Shaping a minibinder for a Moraxella DNA methylase

A leucine on one of the target's strands meets the binder in two ways: its backbone pairs with a binder strand, while its side chain lies against a binder helix. The target is a Moraxella protein containing an adenine-specific DNA methylase domain, and the minibinder is 65 residues long.

Target sequence: MYNFIKTLTDSKDKTELKTKEFAEVTTPLWLVQKQLDLIPPDERLNLNSKVLDPCTGDGRYLMMYLMNRLTVIKCPNDLYQAISTLHGIELQAVNVARARHNLYLCTKFIAQSKGLAVDFDKVKKILAKNIHQGSFIKKDKK

Starting binder: MPPNIIKLIVPPADPETDAELVARAREYFRRVGGDPDDDPKRPYRFRIIPRGSSAKPPPVFPVPN

Folding the sequences together gives this model.
Amino acid sequence: MYNFIKTLTDSKDKTELKTKEFAEVTTPLWLVQKQLDLIPPDERLNLNSKVLDPCTGDGRYLMMYLMNRLTVIKCPNDLYQAISTLHGIELQAVNVARARHNLYLCTKFIAQSKGLAVDFDKVKKILAKNIHQGSFIKKDKK
Amino acid sequence: MPPNIIKLIVPPADPETDAELVARAREYFRRVGGDPDDDPKRPYRFRIIPRGSSAKPPPVFPVPN
Repeated sequence: MYNFIKTLTDSKDKTELKTKEFAEVTTPLWLVQKQLDLIPPDERLNLNSKVLDPCTGDGRYLMMYLMNRLTVIKCPNDLYQAISTLHGIELQAVNVARARHNLYLCTKFIAQSKGLAVDFDKVKKILAKNIHQGSFIKKDKK
Repeated sequence: MPPNIIKLIVPPADPETDAELVARAREYFRRVGGDPDDDPKRPYRFRIIPRGSSAKPPPVFPVPN
């Protein structure tokens, strides 16, 4: 699970690094997991428990949150519910696309690991609805 | 009794207070569905998760693997 996410976040795309005109924050994956481990397990593993990352980036907080719930996902509807709780706002369109794609690949990993017959058109629709371009942080006037 | 607690990832050096960020997050969820005030006995609560920031100097001690 952790190693799978690492393959997605270790991108060699230098273009993304050159477009850091806004204060993009890149948290190492070990710190993301450490922060999530502070959440009580009955909350962290709950399929109804929502998360908002208003500076989504490549989606690493959302991916780790989803993958922590792998053990409680037992059918396709559990997976749809789990991804429906993930919300992301990202200013840069390239990062929106990257986060949606990374999360999509995580749902494929879960479906294969659990042997689930998942409707991936439904997965794409949920991710497109919940991971979107926008601004959550109040913009400086300067 | 399932928890009604939304996790909110916040920037580590945000000048806004947690209360202001929570209010904005509550408005976000009101707009995208799942009105947080639909059940006044179980209003949404928020857990603040301060984003680890690469904008700060790296730690000077060994980090866990």

That leucine is target L52. Nothing here is measured in a lab: the structures are predicted, and each effect is judged from a model's rating of the interface. Every step swaps binder residues in the best design so far and is compared with that design.

1. We start with two loop swaps, D to W at position 14 and R to K at position 51. D14 grazes target I137, while R51 forms a salt bridge with target D53. Computed binding goes up, and both swaps stay. K51 preserves the bridge and W14 rests on target F136, so added hydrophobic contact is a plausible cause.

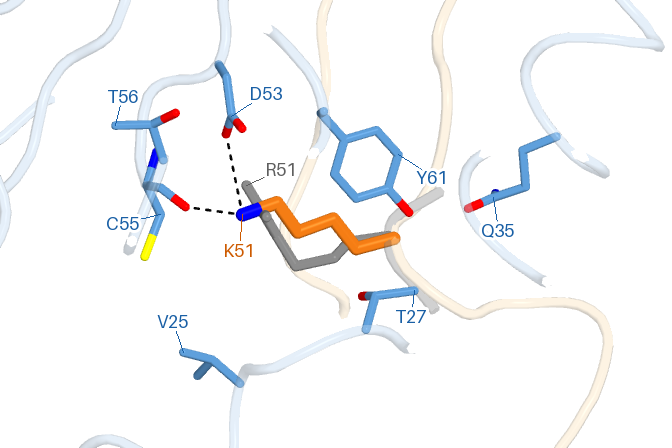
R to K at position 51, with the old side chain gray, the new one orange, and target residues including D53, C55 and Y61 blue. Each close-up shows one of several predicted models, with close polar atoms joined by dashes; the text follows the consensus of the predictions, so the two can differ.

2. Next come L to K at position 8, R to E at 24, F to Y at 29 and A to S at 55. Strand residue L8 and helix residue F29 touch target L52, R24 holds target F136, and A55 has no stable partner. Computed binding drops sharply, and the set is discarded. No reliable pose emerges, though putting a charge against L52 may contribute.

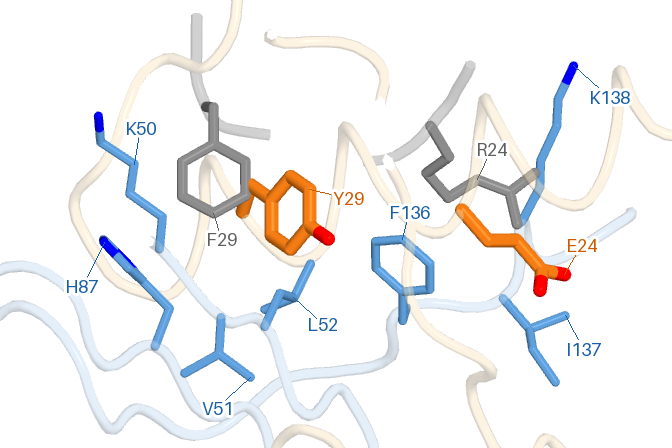
F to Y at position 29 and R to E at 24, overlaid on the earlier pose near target L52, H87 and F136.

3. This step pairs Y to M at position 28 with K to R at 51. From the helix, Y28 hydrogen-bonds to target H87 and H132; K51 bridges to target D53. The pair is expected to hurt and is dropped. M28 touches target L52 and I89 but loses both hydrogen bonds, the likelier cost since R51 keeps the bridge.

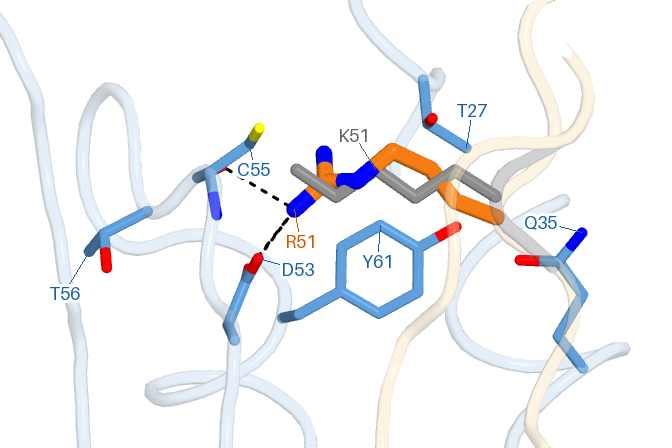
K to R at position 51, beside target D53, C55 and Y61.

4. The swaps are I to F at position 5, I to K at 6, R to G at 24 and Y to F at 28. The old residues touch target E43, K50, F136 and H87, respectively. A large loss of affinity is expected, so none stays. The pose is uncertain, but glycine may loosen the helix, and phenylalanine lacks tyrosine's hydroxyl.

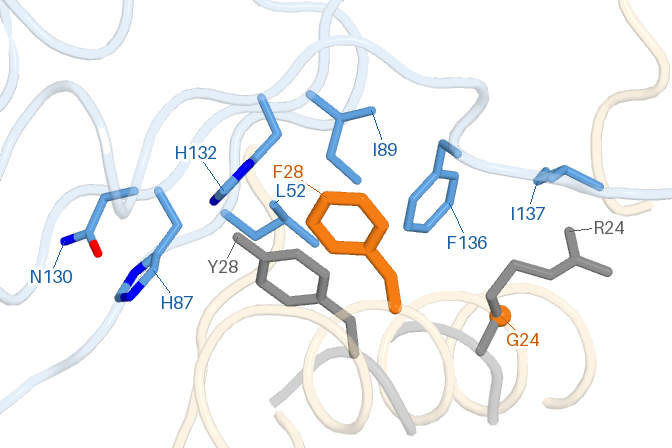
Y to F at position 28 and R to G at 24, near target H87, H132 and F136.

5. Here we have L to M at position 8, E to V at 16, F to Y at 29 and F to W at 61. Only L8 and F29 have steady contacts, both including target L52. Computed binding holds level, and the swaps are left behind. M8 shifts to target F136, V16 reaches target I137, and Y29 keeps the old ring's partners, suggesting some tolerance here.

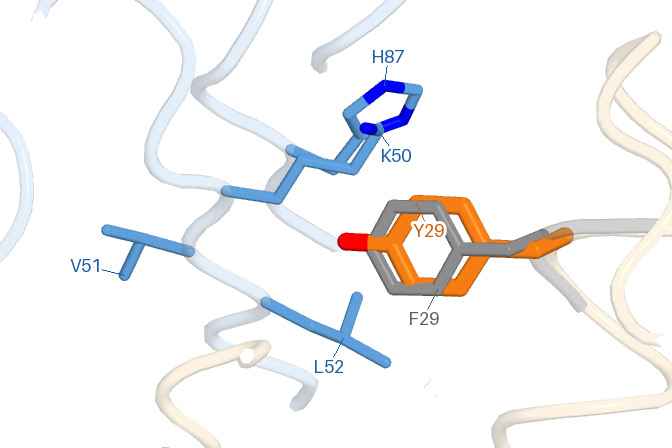
F to Y at position 29, with target K50, L52 and H87.

6. I to M at position 9 joins R to S at 24, S to G at 54 and P to I at 57. On the target, I9 touches V51, D53 and Y61, R24 spans F136 to K138, and S54 brushes L31 and K34; P57 is free. Predicted affinity barely moves, so nothing is adopted. M9 retains the same contacts and S24 still touches F136, so the arginine seems dispensable.

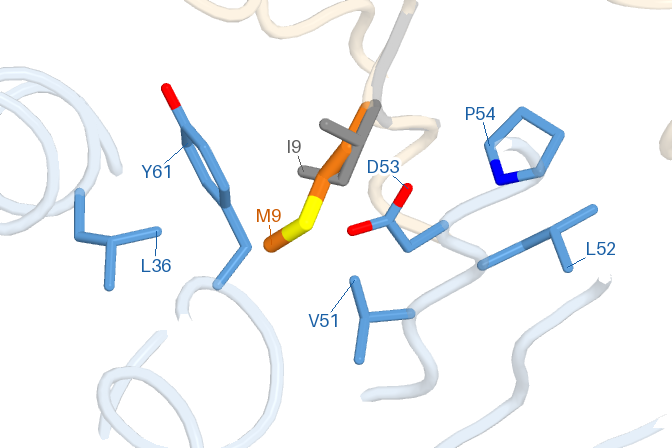
I to M at position 9, among target V51, D53 and Y61.

7. Y to R at position 28 comes with R to Q at 47. Y28 bonds to target H87 and H132, and R47, on the second strand, pairs with target E43. These swaps are expected to hurt badly and are discarded. R28 bonds to target H132 and N130 but loses H87, while Q47 gives up the salt bridge. Either loss could matter.

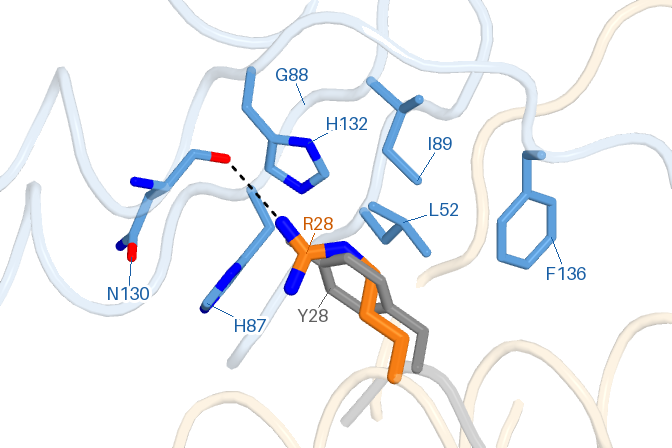
Y to R at position 28, near target H87, N130 and H132.

8. Now come R to M at position 24, beside target F136, and K to W at 51, which faces target D53. Computed binding goes down, and neither stays. M24 still lies against F136, and W51 touches target C55 and Y61, but the bridge to D53 is gone, probably the main penalty.

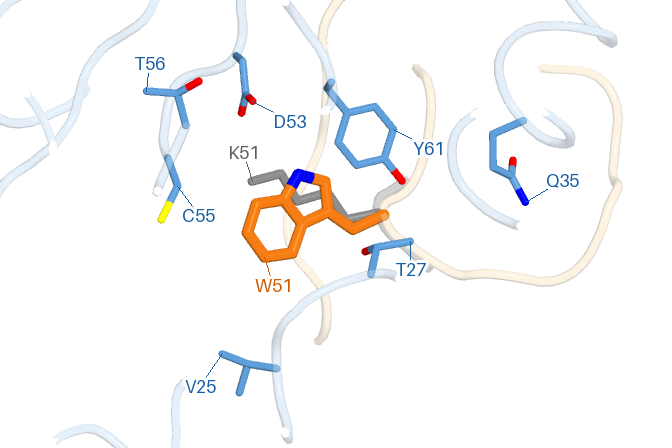
K to W at position 51, beside target D53, C55 and Y61.

9. The first strand takes N to V at position 4, I to R at 5 and I to V at 6, alongside P to D at 62. I5 touches target E43 and I6 target K50; the others lack steady partners. The set is expected to enhance affinity and joins the best design so far. V4 now meets K50, and R5 pairs with its backbone while sitting beside acidic E43. Longer strand pairing and complementary charge may both contribute.

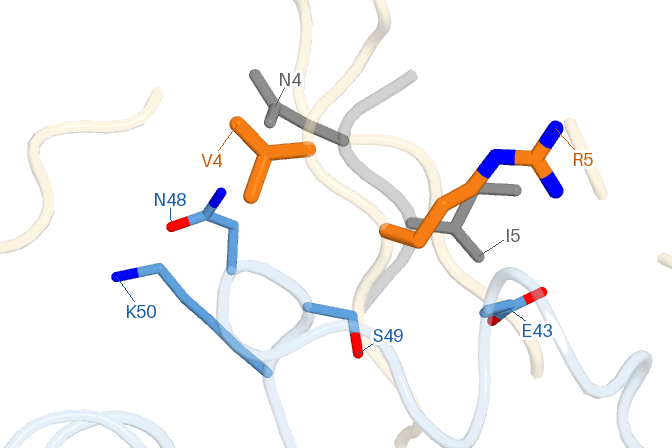
I to R at position 5 and N to V at 4, with target E43 and K50.

10. L to F at position 8 accompanies A to L at 13. L8 lies on target L52 and P54, while A13 makes no lasting contact. Computed binding falls, so both are dropped. F8 trades P54 for target F136, and binder positions 4 to 6 lose their earlier packing, perhaps because the ring shifts the strand in this combination.

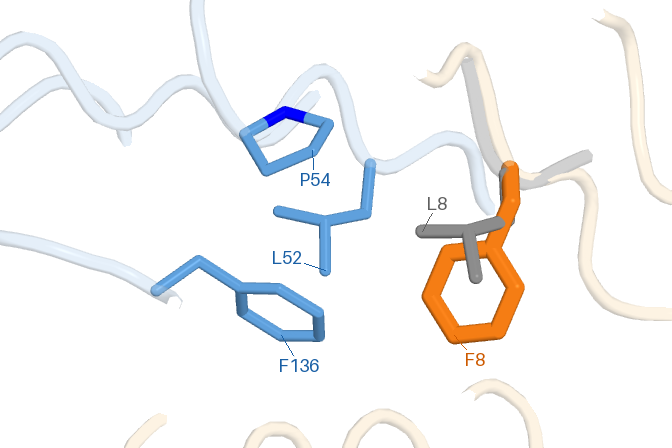
L to F at position 8, near target L52, P54 and F136.

11. The swaps are R to L at position 24 and G to P at 33. R24 bonds to the backbone of target F136; G33, in a loop, has no regular partner. Together they are expected to help, and both carry forward. L24 nestles against target F136 and I137, and the P33 backbone bonds to target K129. Leucine plausibly suits this oily patch, while proline may steady the loop.

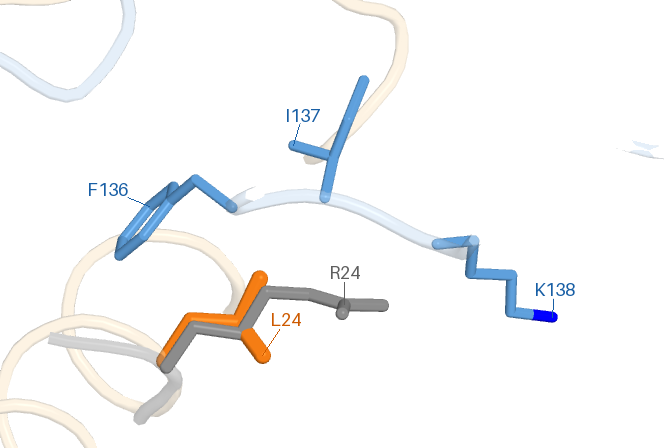
R to L at position 24, beside target F136, I137 and K138.

12. This step combines K to I at position 7 with L to F at 8. K7 bridges to target E43 and hydrogen-bonds to target S49 and Y65; L8 touches target L52 and P54. No real change in affinity is expected, and neither is kept. I7 preserves the packing and strand pairing, which may matter more than the charge. This time F8 reaches target F136 without leaving P54.

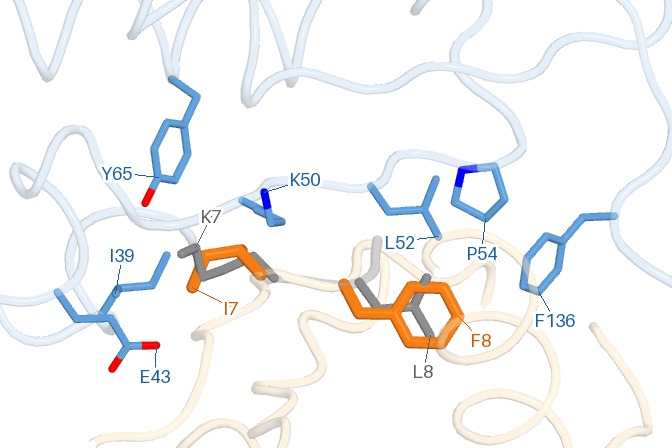
K to I at position 7 and L to F at 8, with target E43, L52 and F136.

13. Next are R to N at position 5, beside target E43, and W to S at 14, whose ring now covers target P54, C55, F136 and I137. The pair is expected to reduce affinity and is set aside. N5 keeps the old contacts, but S14 has no steady ones, pointing to the missing ring, although the lost charge could also count.

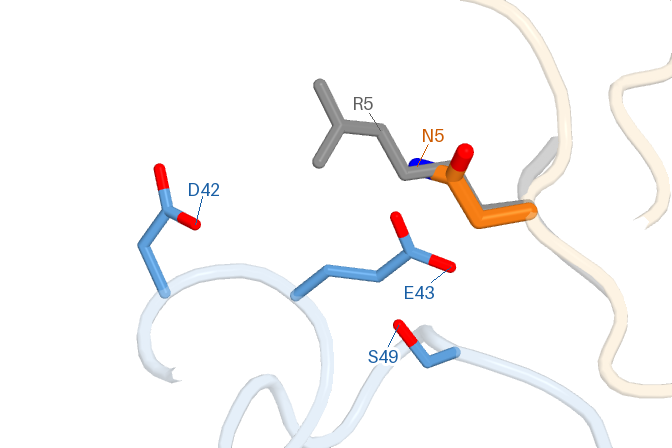
R to N at position 5, near target D42, E43 and S49.

14. K to I at position 7 returns, with P to R at 50. K7 pairs with target E43, and the P50 backbone bonds to target Q35. Computed binding is about the same, and the best design so far stands. Both new residues keep the main-chain hydrogen bonds, which likely explains the tolerance.

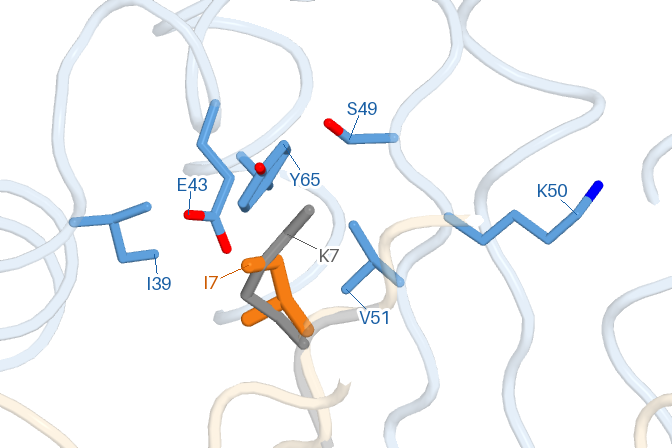
K to I at position 7, among target I39, E43 and Y65.

15. The swaps are R to E at position 5, I to K at 9, D to K at 37 and K to M at 51. R5 touches target E43, loop residue D37 bridges to target K50, and I9 and K51 both meet target D53. Computed binding declines, and all are dropped. K9 takes over the D53 bridge, but apparently cannot offset the rest: E5 puts like charge near E43, and K37 lets go of K50.

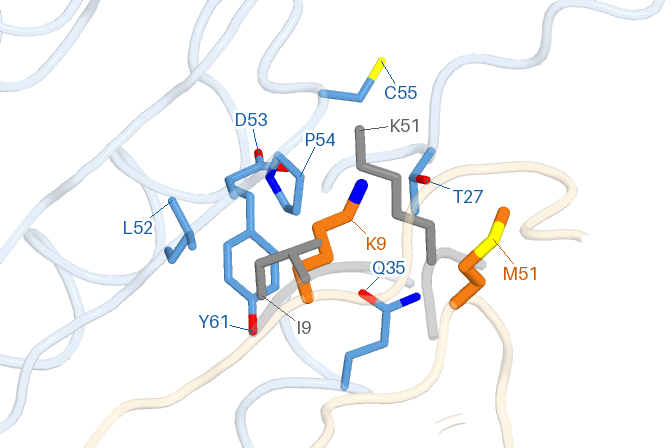
I to K at position 9 and K to M at 51, around target D53 and Y61.

16. R to T at position 5 comes with K to R at 7. Both old residues touch target E43, and K7 also reaches target S49, V51 and Y65. This is expected to hurt, so neither stays. R7 keeps the salt bridge but loses those other partners, suggesting that its broad tip fits poorly; T5 also removes a positive charge.

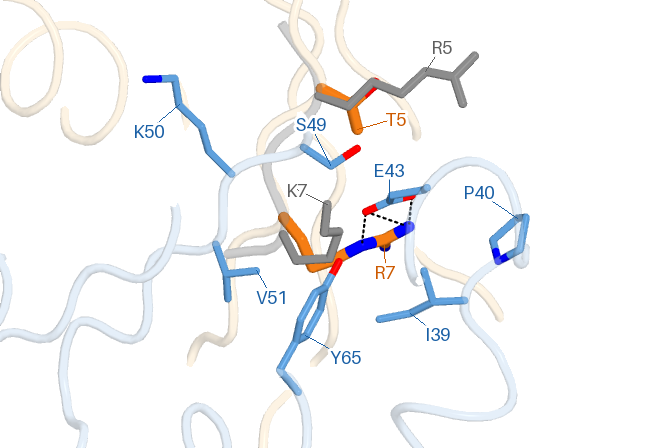
K to R at position 7 and R to T at 5, near target E43, V51 and Y65.

The best design overall carries the swaps from steps 1, 9 and 11, and its computed binding is far above that of the start.

Final binder: MPPVRVKLIVPPAWPETDAELVALAREYFRRVPGDPDDDPKRPYRFRIIPKGSSAKPPPVFDVPN

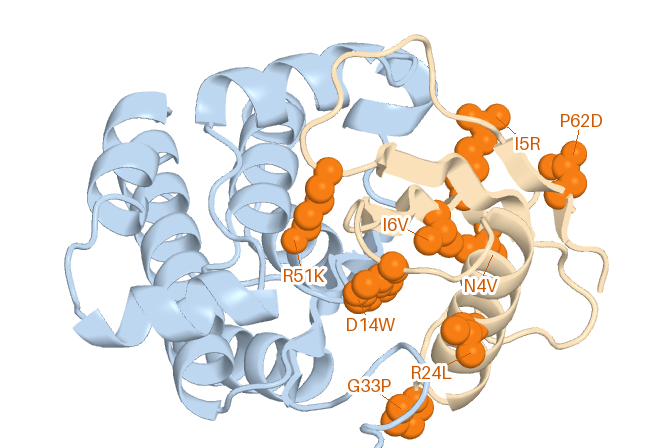
The final complex, with the target pale blue, the binder pale orange and side chains that differ from the start as orange spheres.

What does this target want? The predictions favor a binder strand paired with target K50 and L52, carrying arginine at position 5, lysine or isoleucine at 7, and hydrophobic side chains at 8 and 9. They also favor binder W14 and L24 over target F136 and I137, tyrosine at 28 to bond with target H87 and H132, and positive residues at 47 and 51 facing target E43 and D53.

Designs fare worse in the model when they replace Y28, shrink W14, remove the charge at 51 or set an acid beside target E43. Because the swaps always come in groups, each of these preferences remains an inference.